Nanobody edits against the FZ domain of Frizzled-2

The target is the FZ domain of Frizzled-2, a Wnt receptor from Caenorhabditis elegans. Its site is a mostly helical surface with loops alongside, mixing aromatic and aliphatic side chains with polar ones.

Target sequence: GKRQKCEQITIPLCKGIGYNMTSFPNSYGHEKQEEAGLEVHQFYPLVEVGCFQHLKFFLCTMYTPICQENYDKPILPCMELCVEARSKCSPIMAKYGFRWPETLSCEALPKMSDQMSTGNICAAP

Starting nanobody (VHH): QLQLVETGGGLVKPGGSLRLSCVVSGFLLSHWFYAWVRQAPGKELEWVSSIMDAGNQIYYEDSVKGRFTISTDNAKNTLYLQMSSLKPEDTAVYYCARSFHLGRKSLRAFDHWGQGTQVTVSS

Folding the sequences together gives this model.
């Protein structure tokens, strides 16, 4: 495909989260990290309120997916991680008048439970 | 406890300039959105500008774009609004507020407010 080689994460939210290499374009069509940063950094307050301990990891694997040289596609978060993030963070988002964003929809993400049968890996903390 | 205190308001002639300050205590500025919101006499609250320093996120309402500049000084934990080319319609009480941001045009996102500072633009 059009996968770029792995590059080091430079956007502040996603430093120090357990991986440091990503690839672009991401699933949102962002061509470079700066574009992804403008969008994902809008979630800083949600991370700070602490609704889900792995929210930062989830957001980063969506916007700066894990890139490994020995795997030929970006590694996205597992559906189960997304569902937990949505479950735990939607109530505080609703308090501020927001629904869980369509851009963070869980339905297209690979299931952890399917990794053994499909060989497709997904990220979990 | 998060507190926001505005200063710098006053009476200024049309075309003049003012700088508003908002000292924030209890939280560091860098990871939240902070906004200036104003209320003109007899009007509803109107969002003016927002900033999140850590993400280089800066936004302005259209009528103030090019005339107002929002900024921060992290060492002083202070938010500023530099206003220039002031017009009578800029007359309002100006509040600083902390925002969740995911709906920056919706005032429901604001969870902490300062007391406000009066700006009057008059001949």
């Amino acid at each position: 495909g059009k996968r770029q080689k792995c590059e080091q994460i430079t956007i502040p939210l996603c430093k120090g989260i357990g991986y440091n290499m990503t690839s672009f374009p991401n699933s949102y069509g962002h061509e470079k990290q700066e574009e992804a940063g403008l969008e994902v950094h809008q979630f800083y307050p949600l991370v700070e309120v602490g609704c889900f301990q792995h929210l930062k990891f989830f957001l980063c694997t969506m916007y700066t997916p894990i890139c490994q040289e020995n795997y030929d596609k970006p590694i996205l978060p597992c559906m189960e991680l997304c569902v937990e993030a949505r479950s735990k963070c939607s109530p505080i988002m609703a308090k501020y008048g927001f629904r869980w964003p369509e851009t963070l929809s869980c339905e297209a993400l690979p299931k952890m439970s399917d990794q053994m049968s499909t060989g497709n890996i997904c990220a979990a903390p | 406890q998060l507190q926001l205190v505005e200063t710098g308001g006053g009476l200024v002639k049309p075309g003049g300039s003012l700088r508003l300050s908002c000292v924030v205590s209890g939280f560091l500025l860098s990871h939240w959105f902070y906004a200036w919101v104003r209320q003109a006499p007899g009007k509803e609250l109107e969002w003016v500008s927002s900033i999140m320093d850590a993400g280089n996120q800066i936004y302005y309402e259209d009528s103030v774009k090019g005339r107002f500049t929002i900024s921060t000084d992290n060492a002083k934990n202070t938010l500023y609004l530099q206003m220039s080319s002031l017009k009578p319609e800029d007359t309002a009480v100006y509040y600083c507020a902390r925002s969740f941001h995911l709906g920056r045009k919706s005032l429901r996102a604001f969870d902490h407010w300062g007391q406000g500072t009066q700006v009057t633009v008059s001949s």

Numbering runs sequentially along each chain rather than following an antibody scheme. Every structure here, and every gain, loss or tie, is a computational estimate rather than a measurement.

1. Introduced into this binder, A54V is predicted to be a neutral change for binding. In the binder's CDR2 loop, Ala54 rests against target Tyr44. The larger valine also reaches target Pro12 and His41, but the extra contact brings no clear benefit, so the starting design remains the running best.

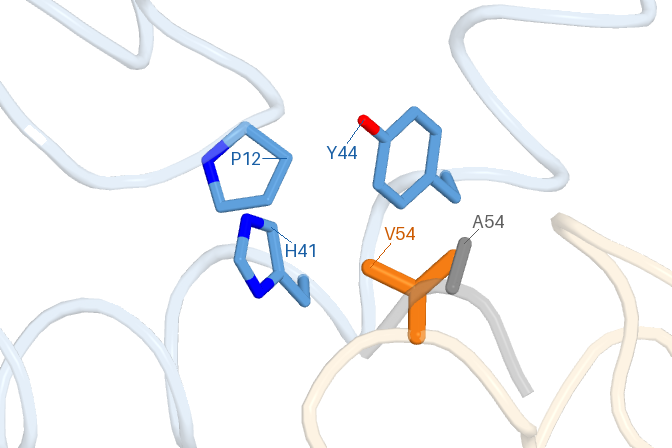
A54V beside target Pro12, His41 and Tyr44, with the old side chain in gray, the new one in orange and target residues in blue. In every panel, a dashed line is a polar contact in that particular model; only those that persist from model to model count as bonds in the text.

2. Put simply, W32Y+D111F is expected to make this binder stick far less tightly. Trp32 in CDR1 lies across target Pro45, Glu48 and Val49, while Asp111 in CDR3 hydrogen-bonds to target Tyr96. One edit shrinks an aromatic surface and the other removes a hydrogen-bond acceptor. The mutant cannot be placed reliably on the target, and the pair does not show how much each edit costs.

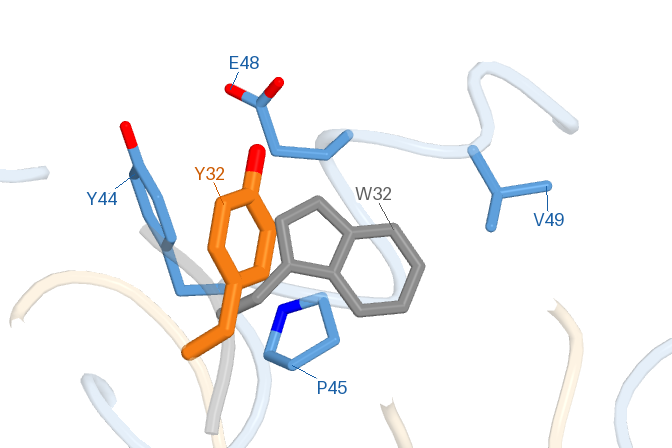
W32Y with target Tyr44, Pro45, Glu48 and Val49.

3. H31N: a much worse binder, by prediction. His31 in CDR1 sits against target Tyr44 and Glu48 and hydrogen-bonds to the glutamate. Asparagine is also polar, but it is smaller and has no ring, so it may fill this space poorly. The mutant's position is too uncertain to reveal its contacts.

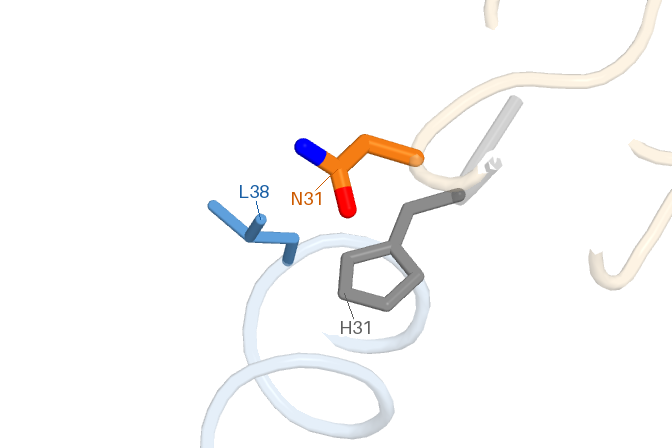
H31N near target Leu38, with the old binder overlaid on the new pose.

4. Variant H31N+M52L gives a large predicted affinity loss. The added edit replaces Met52, a CDR2 residue that touches target Tyr44, with a branched hydrophobic side chain. Again no dependable arrangement emerges. Since H31N is so costly alone, this says little about the leucine.

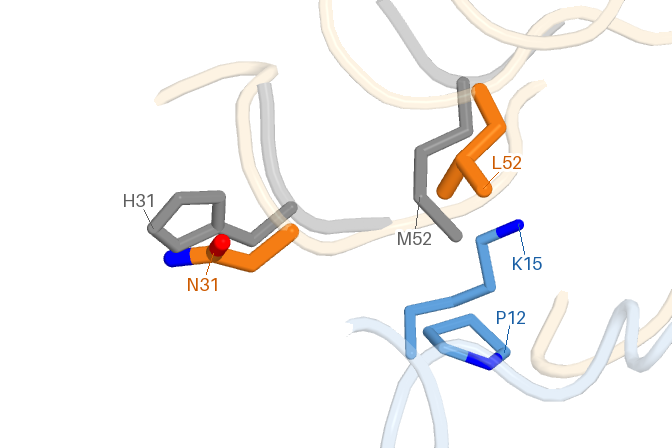
H31N+M52L near target Pro12 and Lys15, with the old binder overlaid on the new pose.

5. Introduced together, M52L+H101G is a large predicted improvement for binding. Binder Leu52 keeps the methionine's contact with target Tyr44 and adds His41. In CDR3, His101 leans on target Gln42, whereas the glycine only grazes target Phe98. Elsewhere, binder Phe33 gains target Pro45, and binder Phe100 gains target Met93. Leucine may fit better, or removing the histidine may let its neighbours settle, but neither edit can take sole credit. Both are carried forward in the running best.

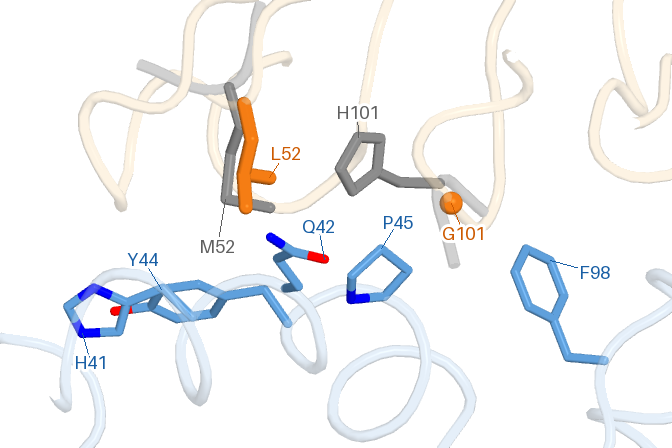
M52L+H101G among target His41, Gln42, Tyr44, Pro45 and Phe98.

6. Put simply, Y59H is modelled to stick about as tightly as before. Tyr59 in CDR2 hydrogen-bonds to target Gln42, and the shorter histidine finds no lasting partner. Binder Gln57 picks up contact with Gln42, while binder Trp32, Phe33 and Leu52 lose some packing. The hydrogen bond seems dispensable, though the running best keeps its tyrosine.

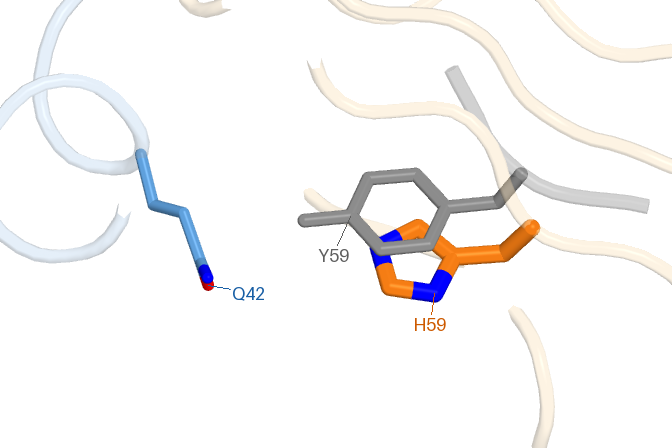
Y59H with target Gln42.

7. D111W: a far worse binder in the prediction. Binder Asp111 both touches and hydrogen-bonds to target Tyr96. Tryptophan replaces its compact carboxylate with a bulky ring system that cannot accept that bond, and the resulting complex is too uncertain to interpret.

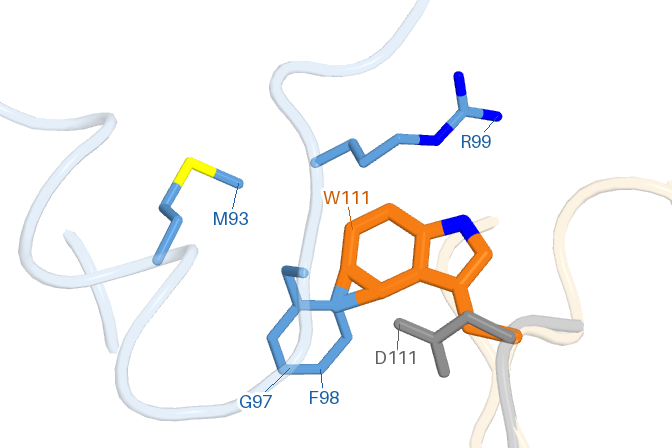
D111W near target Met93, Gly97, Phe98 and Arg99, with the old binder overlaid on the new pose.

8. Variant H31N+R108K shows a steep loss of computed affinity. Arg108 in CDR3 hydrogen-bonds to the backbone of target Ala94 and lies against Gly97. Lysine keeps the charge but has less reach and a different bonding geometry. With no trustworthy placement, and H31N already harmful alone, the lysine's own effect is unknown.

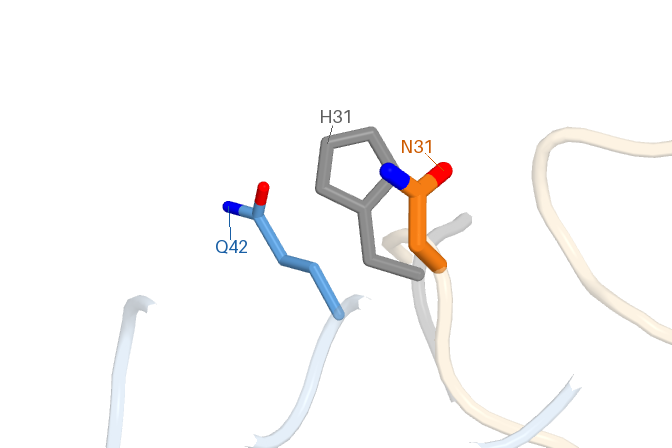
H31N near target Gln42, with the old binder overlaid on the new pose.

9. Introduced into the running best, F27N is predicted to be neutral for binding. Phe27 in CDR1 only brushes target Glu48, and asparagine makes no persistent contact. Binder Phe33 also slips off target Pro45. Position 27 appears peripheral, which would explain why losing a whole ring matters so little. The edit is not kept.

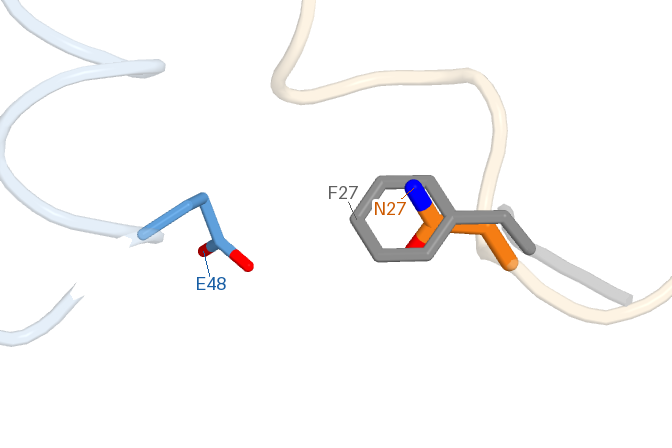
F27N with target Glu48.

10. Put simply, D111Y is predicted to make the binder hold on far less tightly. Tyrosine offers a hydroxyl in place of the carboxylate that bonds to target Tyr96, yet the mutant has no well-defined position on the target. As with tryptophan, the cause could be added bulk, lost charge or a disrupted hydrogen bond.

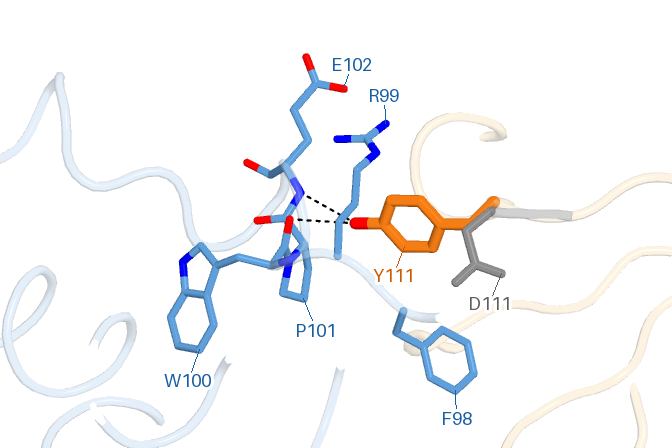
D111Y near target Phe98, Arg99, Trp100, Pro101 and Glu102, with the old binder overlaid on the new pose.

11. Q57F+A109L: a much weaker binder, as computed. Gln57 in CDR2 touches target Leu38, and phenylalanine extends that contact to His41 and Gln42. In CDR3, Leu109 meets target Phe98 as the alanine does. However, binder Phe33 loses target Gln42, and binder Leu52 loses target His41 and Tyr44. One or both larger side chains may be displacing useful packing.

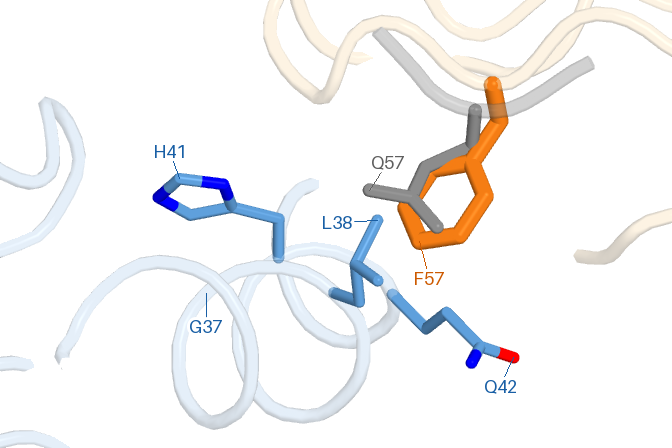
Q57F with target Gly37, Leu38, His41 and Gln42.

12. Variant G55V brings a predicted affinity gain. Gly55 in CDR2 hardly reaches target His41 and Tyr44, whereas valine nestles against both and against Pro12. Binder Gln57 also gains a hydrogen bond to target His41. A small hydrophobic side chain plausibly fills space among these rings that glycine leaves empty. G55V joins the running best.

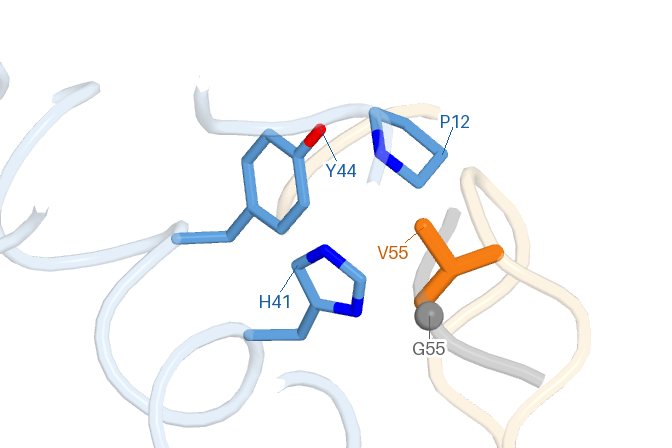
G55V with target Pro12, His41 and Tyr44.

13. Introduced into this binder, A109V is a slight predicted improvement for binding. Binder Ala109 contacts target Phe98 and makes a backbone-to-backbone hydrogen bond with Tyr96. Valine keeps the Phe98 contact without that bond, and binder Phe100 loses target Met93. Valine may cover the ring better, but the contacts alone do not explain the gain. The edit is carried forward.

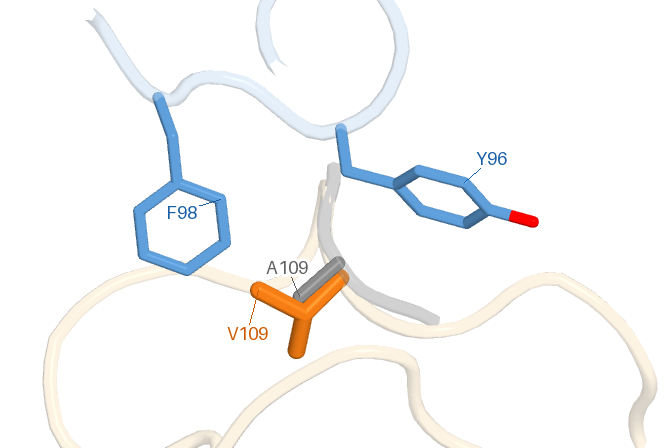
A109V with target Tyr96 and Phe98.

14. Put simply, A54V+Q57L is expected to leave the binder sticking much as before. Binder Val54 touches target Tyr44, just as alanine does. Binder Leu57 gives up the glutamine's hydrogen bonds to target His41 and the Leu38 backbone and merely skims that helix, while binder Leu52 loses His41. The contacts do not explain why these losses cost so little. Neither edit is kept.

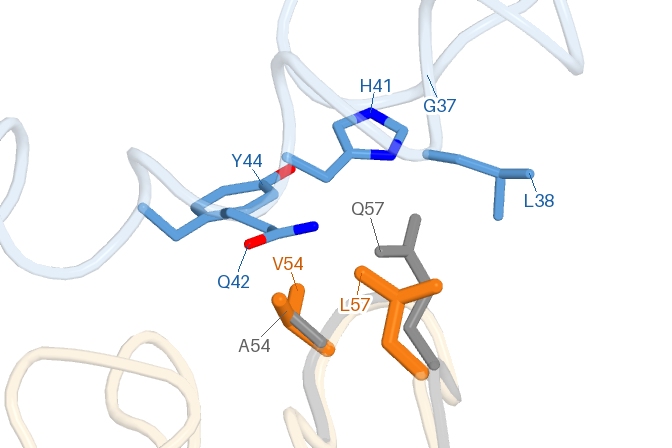
A54V+Q57L with target Gly37, Leu38, His41, Gln42 and Tyr44.

15. H31N+F33W: a far worse binder, according to the prediction. Binder Asn31 preserves the histidine's contacts with target Tyr44 and Glu48, hydrogen bond included. In the same loop, Trp33 meets target Gln42 and Pro45, like the phenylalanine. The losses lie elsewhere: binder Trp32 leaves target Tyr96 and binder Gln57 loses its hydrogen bonds, although binder Arg108 gains contact with Tyr96. This suggests a shift in how the nanobody sits, with the share due to F33W unresolved.

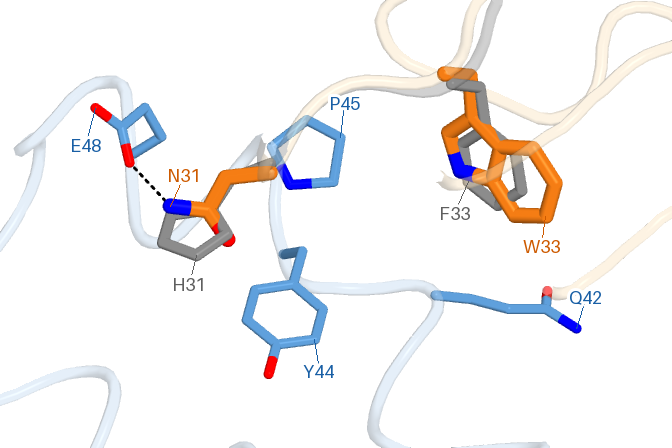
H31N+F33W with target Gln42, Tyr44, Pro45 and Glu48.

16. Variant H31I suffers a large loss of predicted affinity. Isoleucine still lies against target Tyr44 and Glu48, but its side chain cannot hydrogen-bond to the glutamate. Binder Trp32 loses target Tyr96, binder Val55 loses target Tyr44, and binder Gln57 loses its bond to the target's Leu38 backbone. Since asparagine also fares badly, histidine's combination of ring shape and hydrogen bonding is probably what suits this spot.

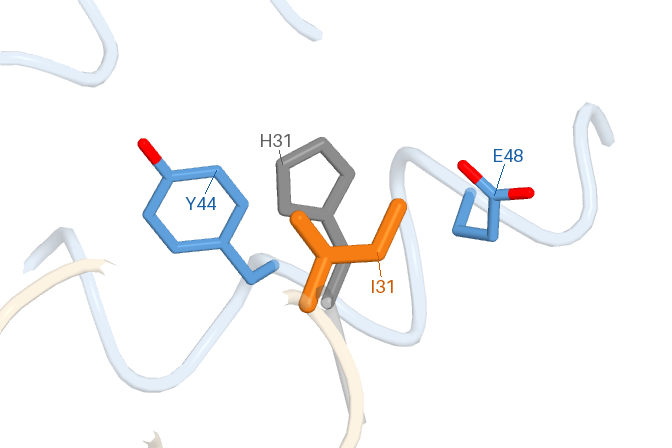
H31I with target Tyr44 and Glu48.

The best design overall carries M52L+G55V+H101G+A109V. It is predicted to bind far better than the start, and its interface is modelled with confidence.

Final sequence: QLQLVETGGGLVKPGGSLRLSCVVSGFLLSHWFYAWVRQAPGKELEWVSSILDAVNQIYYEDSVKGRFTISTDNAKNTLYLQMSSLKPEDTAVYYCARSFGLGRKSLRVFDHWGQGTQVTVSS

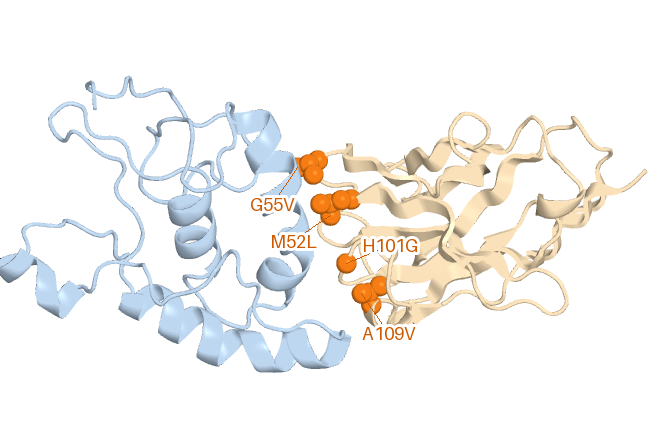
The whole final complex, with the target in pale blue, the binder in pale orange and side chains that differ from the start as orange spheres.

Against this target, the predictions favor aromatic side chains around target Pro45, supplied by binder Trp32, Phe33 and Phe100, although none of these is tested alone. The clearest polar preferences are binder His31, against target Tyr44 and Glu48, and binder Asp111, bonded to target Tyr96. Binder Arg108 adds a bond to the target backbone, while the bonds from binder Gln57 and Tyr59 look more negotiable.

The predictions also favor compact hydrophobic residues: binder Val55 among target Pro12, His41 and Tyr44, binder Leu52 in combination with Gly101 and, by a small margin, binder Val109 on target Phe98. They disfavor asparagine or isoleucine at binder position 31, aromatic residues at 111, and the bulky pairing of Phe57 with Leu109. Added bulk seems most useful where it fills a gap and leaves neighbouring contacts intact.